# A nanobody against a Bacillales CDI immunity protein

The binder covers a largely helical face of its target, a CDI immunity protein domain-containing protein from Bacillales. This surface mixes hydrophobic and charged side chains and is bordered by loops near both ends of the chain. The binder is a nanobody of 117 residues. All structures and binding effects described here are computed predictions, and none comes from an experiment.

Target sequence: MRSKLQEKDLLEQIHFPVIAFFNTVPSSNFMRTVEQMSVGIGTGINAVDCSFPDDVEEDEEKFDGVRFSVHDEEVILNYVTFYYYLNLACKNYVDAFPDDRNELENYLSSIRKRYLH

Starting nanobody: EVQLVESGGGLVQPGGSLRLSCAASGGTISNHIMGWFRQAPGKEREFVAAIFTGSGNTAYADSVKGRFTISADNSKNTAYLQMNSLKPEDTAVYYCAKESSVFGDDWGQGTLVTVSS

Here is the predicted structure of the unmutated complex.
């Protein structure tokens, strides 16, 4: 099985939590995870988490961008950087699950529209 | 449909500079992600840089940070890649892309950059 992201894909070493997140999400949950991203809803699985600004509780500090964490390490990406990693993960997913291409393209279009308007 | 034409490639010595242009026609680059990718002989195409033309947010591959600058001029419908401190490993065909998604991206024909003594 090919990983969804590899260390060579890193734009910065501090972005490692992004690799941890996408490689920990089971392939069977990948489509739902991306669908949730398209409506601003993050996912937490065991030690990894992806959070959007609207995921935080009302009494928590808001952040701008997309937050990824693994254990006690976290990074907040701007939306262009987030979209770069998401596209790579989606490409590698579709290479293994080609029947999901059209649905995934619709989610990517929605994500672009939501975050890059 | 949108068409992208890259220009500005050429032969340059190590340490030199080049500016690549990506002129778009048949569609606007405004409020879109524009990206640069490159492909060296016998290698896979790799990400170089991206910009969201609405906000100006950018992302860069680690190998080009501090040396390359992506920009866009929406009034000229053109994206640019300023390449400084060029190295032999930067030798590649450089491609401009709109939306940077691997699904349905619009690509240019490419412009060759050769960095050699």
């Amino acid at each position: 099985m090919r990983s969804k992201l590899q260390e060579k894909d890193l734009l910065e070493q501090i972005h490692f939590p992004v690799i941890a997140f996408f490689n920990t999400v089971p392939s069977s949950n990948f489509m739902r995870t991306v669908e949730q991203m398209s409506v601003g809803i993050g996912t937490g699985i065991n030690a990894v988490d992806c959070s959007f600004p609207d995921d935080v509780e009302e009494d928590e500090e808001k952040f701008d961008g997309v937050r990824f964490s693994v254990h006690d390490e976290e990074v907040i990406l701007n939306y262009v950087t987030f979209y770069y990693y998401l596209n790579l993960a989606c490409k590698n997913y579709v290479d293994a699950f080609p029947d999901d291409r059209n649905e995934l393209e619709n989610y990517l279009s929605s994500i672009r529209k939501r975050y890059l308007h | 449909e949108v068409q992208l034409v890259e220009s500005g490639g050429g032969l340059v010595q190590p340490g030199g500079s080049l500016r690549l242009s990506c002129a778009a026609s048949g569609g606007t680059i405004s409020n879109h992600i524009m990206g640069w990718f490159r492909q060296a002989p016998g290698k896979e195409r790799e990400f170089v840089a991206a910009i969201f033309t609405g906000s100006g947010n950018t992302a860069y591959a680690d190998s080009v940070k501090g040396r390359f600058t992506i920009s866009a001029d929406n009034s000229k419908n053109t994206a640019y890649l300023q390449m400084n401190s060029l190295k032999p490993e930067d030798t590649a065909v450089y491609y401009c892309a709109k939306e940077s998604s691997v699904f349905g991206d619009d690509w240019g024909q490419g412009t060759l950059v050769t960095v050699s003594s």

Residues are numbered sequentially along each chain, without an antibody numbering scheme. In the starting model, the binder's CDR3 loop places Phe103 among target Cys90, Val94, Arg101, Glu105 and Leu108, while Glu99 forms a salt bridge with target Arg112. Ile33 in CDR1 and Phe52 in CDR2 both meet target Leu116. In the framework, Phe47 lies against target Leu11 and Tyr84, and Lys65 pairs with target Glu12.

Every swap is in the binder. Each step is built on and compared with the current lead, initially the starting nanobody.

## CDR2 and the tip of CDR3

Step 1. What happens with Phe52 to Ile and Ser101 to Asn?

Result: Predicted binding is greatly reduced. Phe52 lies against target Leu116 and His117, while Ser101 only grazes the target. Losing the flat ring could matter, but the variant cannot be placed reliably, so the cause stays open.

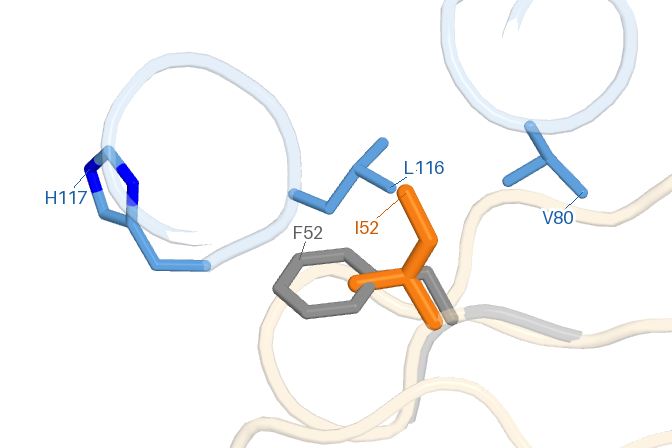
Phe52 to Ile near target Val80, Leu116 and His117, with the old side chain gray, the new one orange and target residues blue. In every panel, a dashed line is a polar contact in that particular model; the description keeps to bonds found in a majority of the models.

Step 2. How does the binder fare with Phe52 to Tyr, Ser101 to Arg and Phe103 to Tyr?

Result: The predicted effect is negative. The binding position becomes uncertain. Both rings gain a hydroxyl, which is costly to bury without a partner, and the new arginine might be repelled by target Arg101.

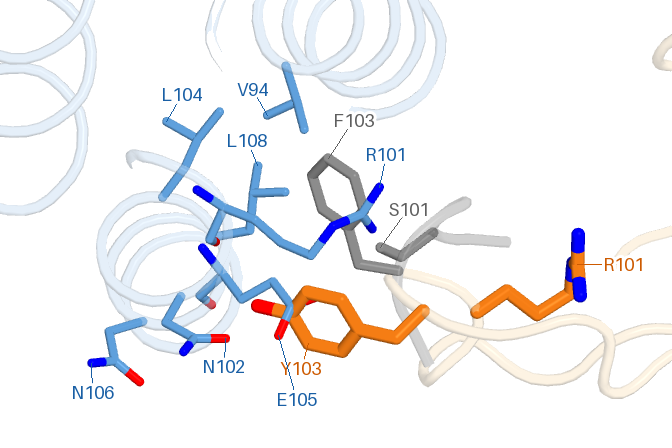
Phe103 to Tyr and Ser101 to Arg, overlaid on the earlier pose near target Val94, Arg101 and Glu105.

Step 3. What follows from Asn57 to Ser, Ser101 to Asp and Phe103 to Ser?

Result: The modelled interface deteriorates sharply, leaving no dependable placement. Binder residues 57 and 101 have little contact to lose, so a likely cause is that serine cannot fill Phe103's pocket around target Val94 and Leu108.

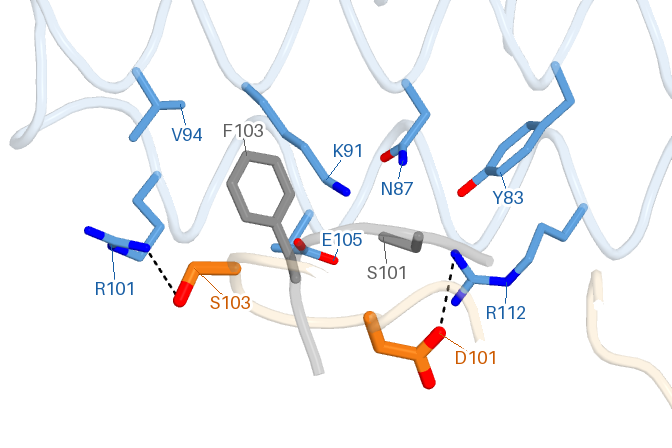
Phe103 to Ser and Ser101 to Asp near target Asn87, Val94 and Arg101.

Step 4. What do Asn57 to Leu and Phe103 to Tyr do?

Result: Predicted binding is much reduced, and the pose is again uncertain. Asn57 lightly brushes target Asn78 and Val80, and leucine removes its ability to hydrogen bond. Tyr103 recurs from step 2, suggesting that its hydroxyl suits the pocket poorly, though it is never tested alone.

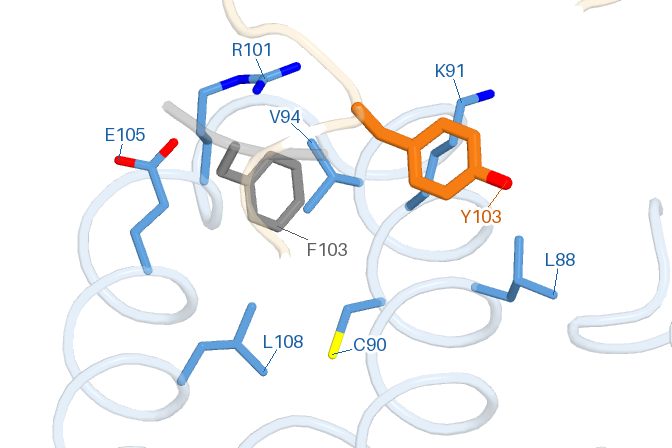
Phe103 to Tyr, overlaid on the earlier pose near target Cys90, Val94 and Leu108.

Step 5. What comes of Glu99 to Asp and Phe103 to Trp?

Result: Predicted binding is greatly improved. The shorter acid keeps the salt bridge to target Arg112. Tryptophan retains the phenylalanine's contacts, adds target Lys91 and Leu104, and hydrogen bonds to target Asn87. Fuller packing is a plausible explanation, although Asp99 may contribute. Both swaps enter the current lead.

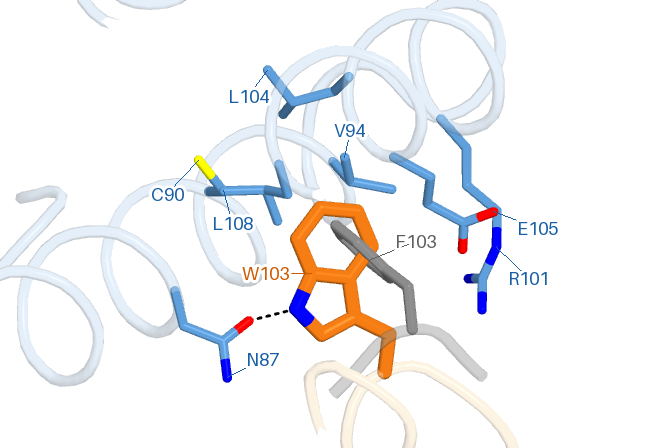
Phe103 to Trp among target Asn87, Cys90, Val94 and Leu108.

## CDR2 and the base of CDR3

Step 6. What is the effect of Phe52 to His and Ser100 to Thr?

Result: Predicted binding is essentially unchanged. His52 stays against target Leu116 and hydrogen bonds to its backbone, but loses target His117. Residue 100, previously in faint contact, makes a backbone hydrogen bond to target Asn87. Gains and losses may cancel, and neither swap is kept.

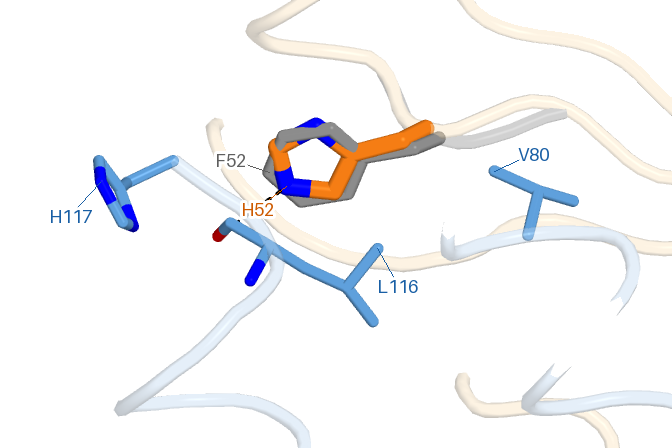
Phe52 to His beside target Val80, Leu116 and His117.

Step 7. How do Thr58 to Pro, Asp99 to Gln and Trp103 to Phe play out?

Result: The predicted effect is strongly negative. The binder shifts, and neutral Gln99 leaves target Arg112 for Tyr84 and Asn87. Phe103 covers less of the pocket and cannot make the indole's hydrogen bond. Pro58, like the threonine it replaces in the current lead, makes only glancing contact.

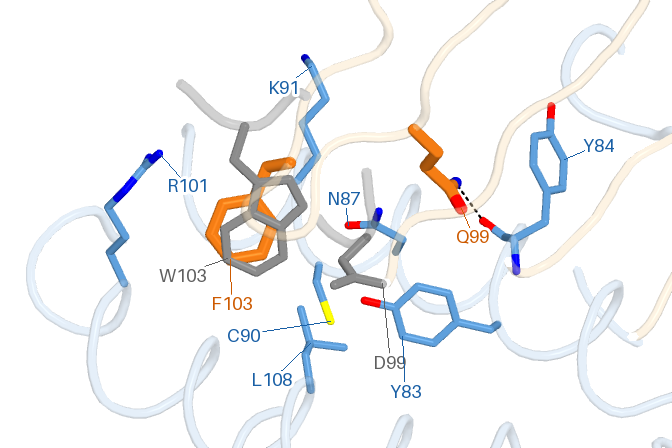
Trp103 to Phe and Asp99 to Gln near target Tyr84, Asn87 and Lys91.

Step 8. What happens with Ala59 to Phe and Ser100 to Gln?

Result: The modelled interface deteriorates severely, and no trustworthy pose emerges. Ala59 already rests against target Thr81, so a phenyl ring may not fit. Glutamine could also crowd the space where Ser100 skims target Tyr83 and Arg112.

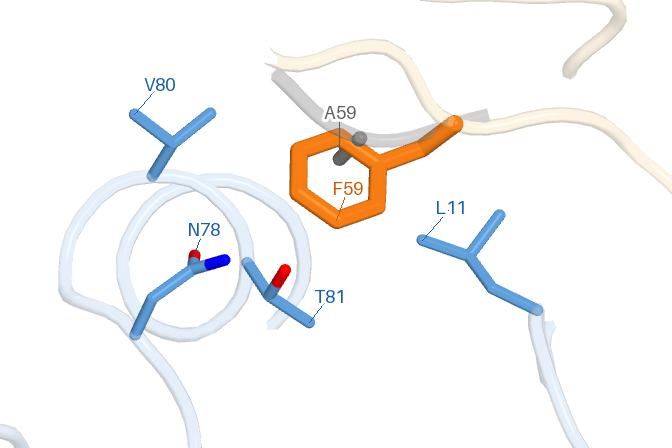
Ala59 to Phe near target Leu11, Val80 and Thr81.

Step 9. What changes with Asp99 to Asn and Ser100 to Asn?

Result: Predicted binding is reduced. Asn99 still touches target Arg112, but the salt bridge disappears, while Asn100 settles against target Tyr83. Asparagine is close to aspartate in shape, which points to the missing charge as a likely cost.

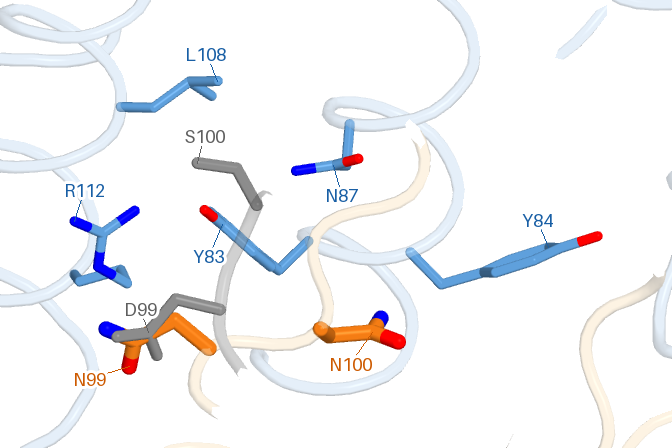
Asp99 to Asn and Ser100 to Asn near target Tyr83 and Arg112.

Step 10. What do Asp99 to Gln and Trp103 to Phe do as a pair?

Result: The predicted effect is heavily negative, with no reliable pose. These are the swaps of step 7 without proline, so proline is not needed for a large loss. Giving up the charge opposite target Arg112 and shrinking the pocket ring are enough together.

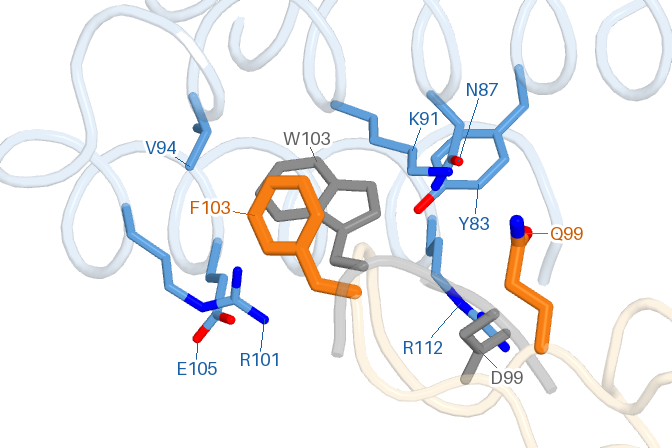
Trp103 to Phe and Asp99 to Gln near target Val94, Arg101 and Arg112.

Step 11. What comes of Phe52 to Asn and Asn57 to Glu?

Result: The modelled interface improves. Residue 57 goes from brushing target Val80 to lying along Asn78 and Val80, with a hydrogen bond to the target's Tyr79 backbone. Glutamate's longer reach may offset two losses: Asn52 keeps target Leu116 but not His117, and Trp103 no longer hydrogen bonds to target Asn87. Both swaps are carried forward.

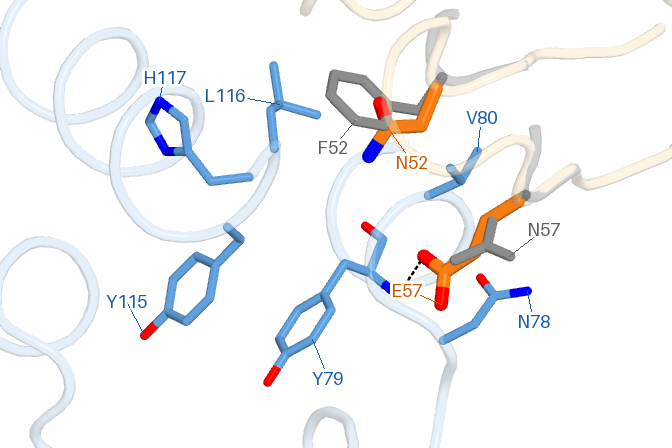
Phe52 to Asn and Asn57 to Glu near target Asn78, Tyr79, Val80 and Leu116.

Step 12. How does the binder respond to Asp99 to Ser and Ser100 to Arg?

Result: Predicted binding is reduced. In the current lead, both residues engage target Tyr83 and Arg112. Ser99 loses the salt bridge and hardly reaches either, while Arg100 makes only a backbone hydrogen bond to Arg112. Removing an acid and adding a base probably suits this positive spot poorly.

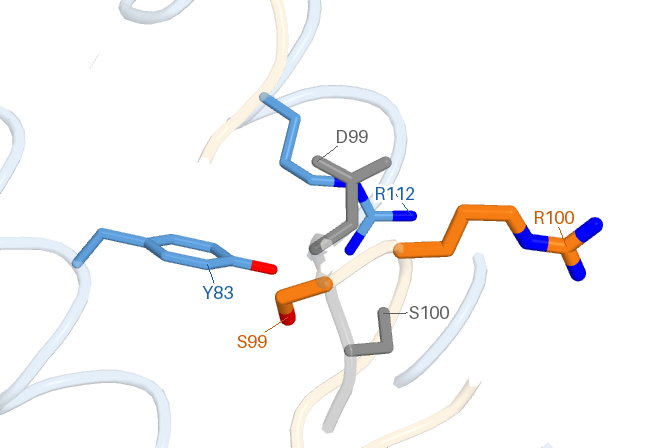
Ser100 to Arg and Asp99 to Ser near target Tyr83 and Arg112, with the old binder overlaid on the new pose.

## CDR1 and its neighbors along the target's C-terminal end

Step 13. What follows from His32 to Tyr, Ile33 to Leu and Ser101 to Phe?

Result: The predicted effect is positive. His32 only grazes target Leu116, whereas Tyr32 rests against target His117. Residue 33 keeps target Tyr83 and trades Leu116 for Val80. Phe101 also meets Tyr83, where serine had no steady contact, and Asp99 gains a hydrogen bond to His117. Better coverage of these rings may explain the gain, and all three swaps join the current lead.

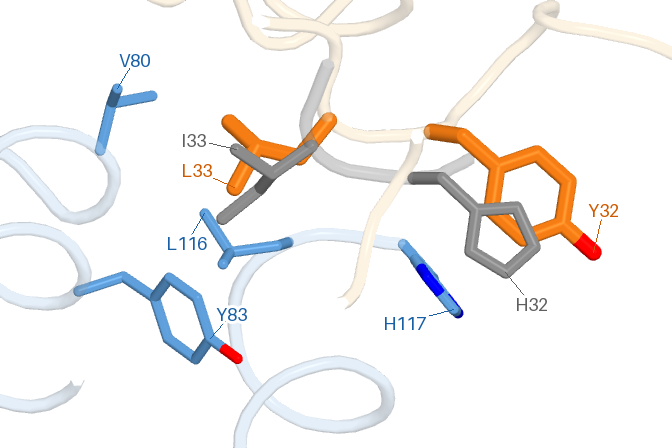
Ile33 to Leu and His32 to Tyr near target Val80, Tyr83 and His117.

Step 14. What happens with Asp99 to Met and Phe101 to Leu?

Result: The modelled interface deteriorates. Met99 touches target Tyr83 but gives up the polar links to target Arg112 and His117. Leu101 loses its hold on Tyr83, and binder Tyr32 parts from His117. Hydrophobic character alone seems a poor substitute for the acid and the ring.

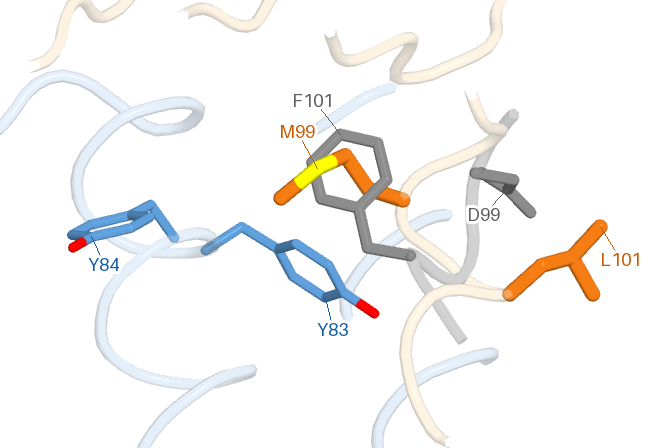
Asp99 to Met and Phe101 to Leu near target Tyr83 and Tyr84, with the old binder overlaid on the new pose.

Step 15. What do Asn31 to His and Asp105 to Trp do?

Result: Predicted binding is greatly reduced. His31 rests against target His117, which Asn31 only skims, and Tyr32 loses that contact. Trp105 just brushes target Asn87, where the aspartate had no steady partner. Binder Lys65 loses its hydrogen bond to the target's Leu11 backbone, and Asp99 its packing against target Arg112. New framework contacts appear too, so the contacts do not readily explain so large a drop.

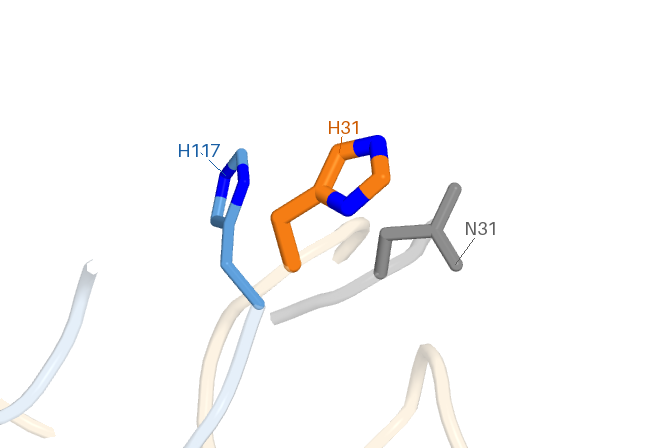
Asn31 to His beside target His117.

Step 16. What is the effect of Asn52 to Thr and Asp105 to Phe?

Result: The predicted effect is negative. Thr52 touches target Val80 and Leu116 but lacks the hydrogen bond Asn52 makes to the Leu116 backbone in the current lead. Phe105 merely grazes target Arg101. Binder Ser55 gains hydrogen bonds to target His117, yet Tyr32 and Asp99 lose that partner and the Arg112 salt bridge breaks, which may outweigh the gains.

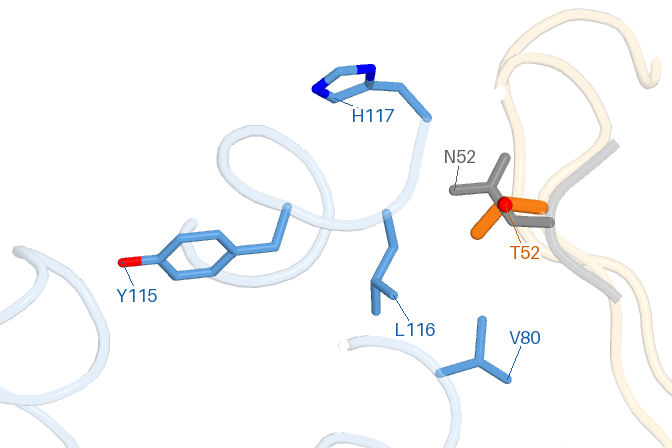
Asn52 to Thr near target Val80, Leu116 and His117.

## The Val80 patch and the Val94 pocket on the target

Step 17. How do Leu33 to Arg, Ala59 to Val and Asp99 to Tyr play out?

Result: The modelled interface deteriorates sharply, and the binder's position is uncertain. Arginine brings charge to a hydrophobic contact with target Val80 and Tyr83, valine adds bulk against target Val80 and Thr81, and tyrosine removes the acid facing target Arg112. Any of these could be responsible.

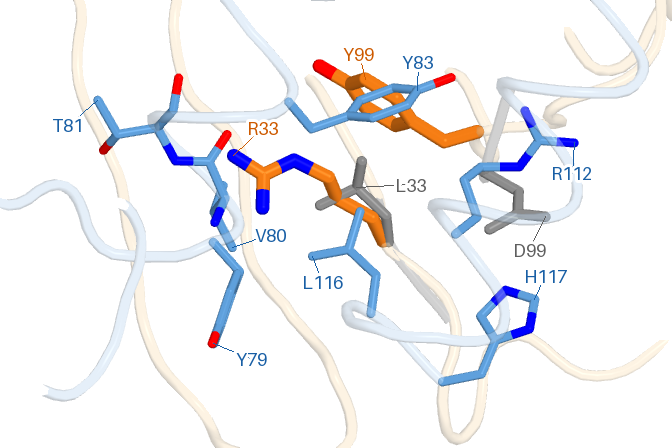
Asp99 to Tyr and Leu33 to Arg, overlaid on the earlier pose near target Val80, Tyr83 and Arg112.

Step 18. What comes of Glu57 to Arg and Trp103 to Val?

Result: Predicted binding is much reduced, with no credible pose to inspect. Arginine reverses the charge of the residue that hydrogen bonds to the target's Tyr79 backbone, and valine is probably too small to span the pocket from target Asn87 to Leu108.

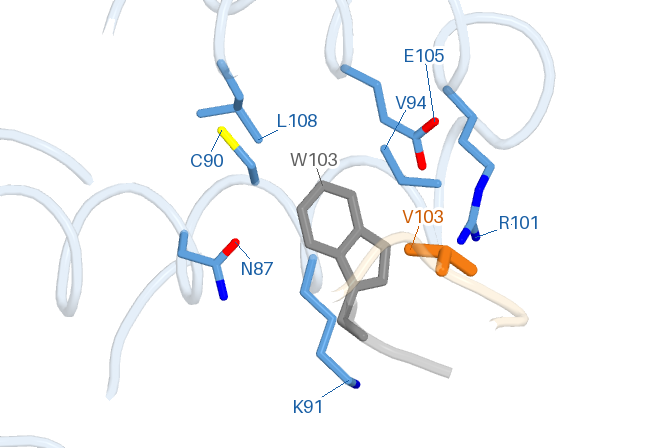
Trp103 to Val, overlaid on the earlier pose among target Asn87, Val94 and Leu108.

Step 19. What happens with Tyr32 to Trp and Trp103 to Arg?

Result: The predicted effect is negative. Trp32 loses target His117 and finds no steady replacement. Of the pocket contacts, Arg103 retains only target Arg101, bringing like charges together. Repulsion and lost packing probably outweigh new CDR3 backbone hydrogen bonds to target Asn87.

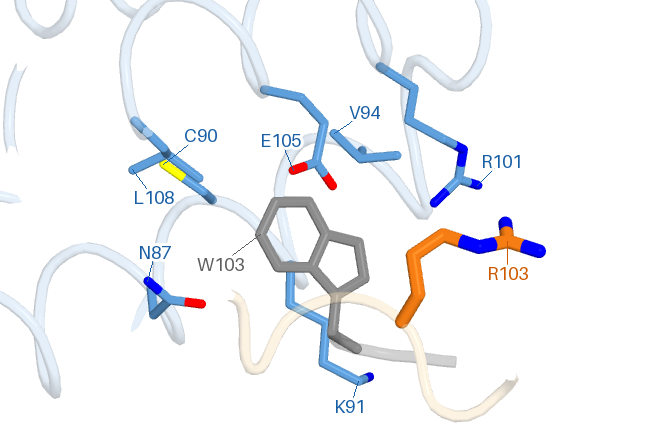
Trp103 to Arg near target Val94, Arg101 and Glu105.

## What this target wants from a binder

The best design overall comes from step 13 and carries Tyr32, Leu33, Asn52, Glu57, Asp99, Phe101 and Trp103. Its predicted binding is greatly improved over the start, and its interface is modelled with confidence.

Final sequence: EVQLVESGGGLVQPGGSLRLSCAASGGTISNYLMGWFRQAPGKEREFVAAINTGSGETAYADSVKGRFTISADNSKNTAYLQMNSLKPEDTAVYYCAKDSFVWGDDWGQGTLVTVSS

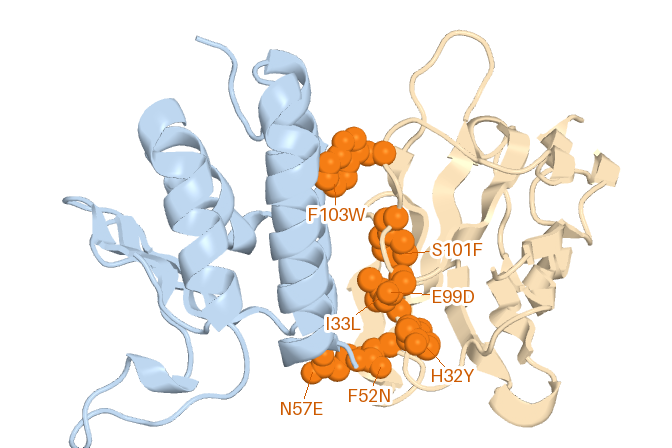
The final complex, with the target pale blue, the binder pale orange and side chains that differ from the start as orange spheres.

Because swaps always come in groups, preferences at single positions remain inferences. The predictions most consistently favor tryptophan at binder position 103, filling the pocket around target Cys90, Val94 and Leu108, and aspartate at 99, opposite target Arg112. Every variant that replaces Trp103 or Asp99 has reduced predicted binding.

Around these anchors, they favor leucine at binder position 33 and phenylalanine at 101 against target Tyr83, and tyrosine at 32 against target His117. Asn52 and Glu57 supply polar groups for the target's backbone at Leu116 and Tyr79. Framework Phe47 and Lys65 also contact the target, but are never varied.

The predictions argue against small or positively charged residues at binder position 103, removing the charge at 99, extra bulk at 59, long side chains at 100, and aromatic rings in place of Asp105.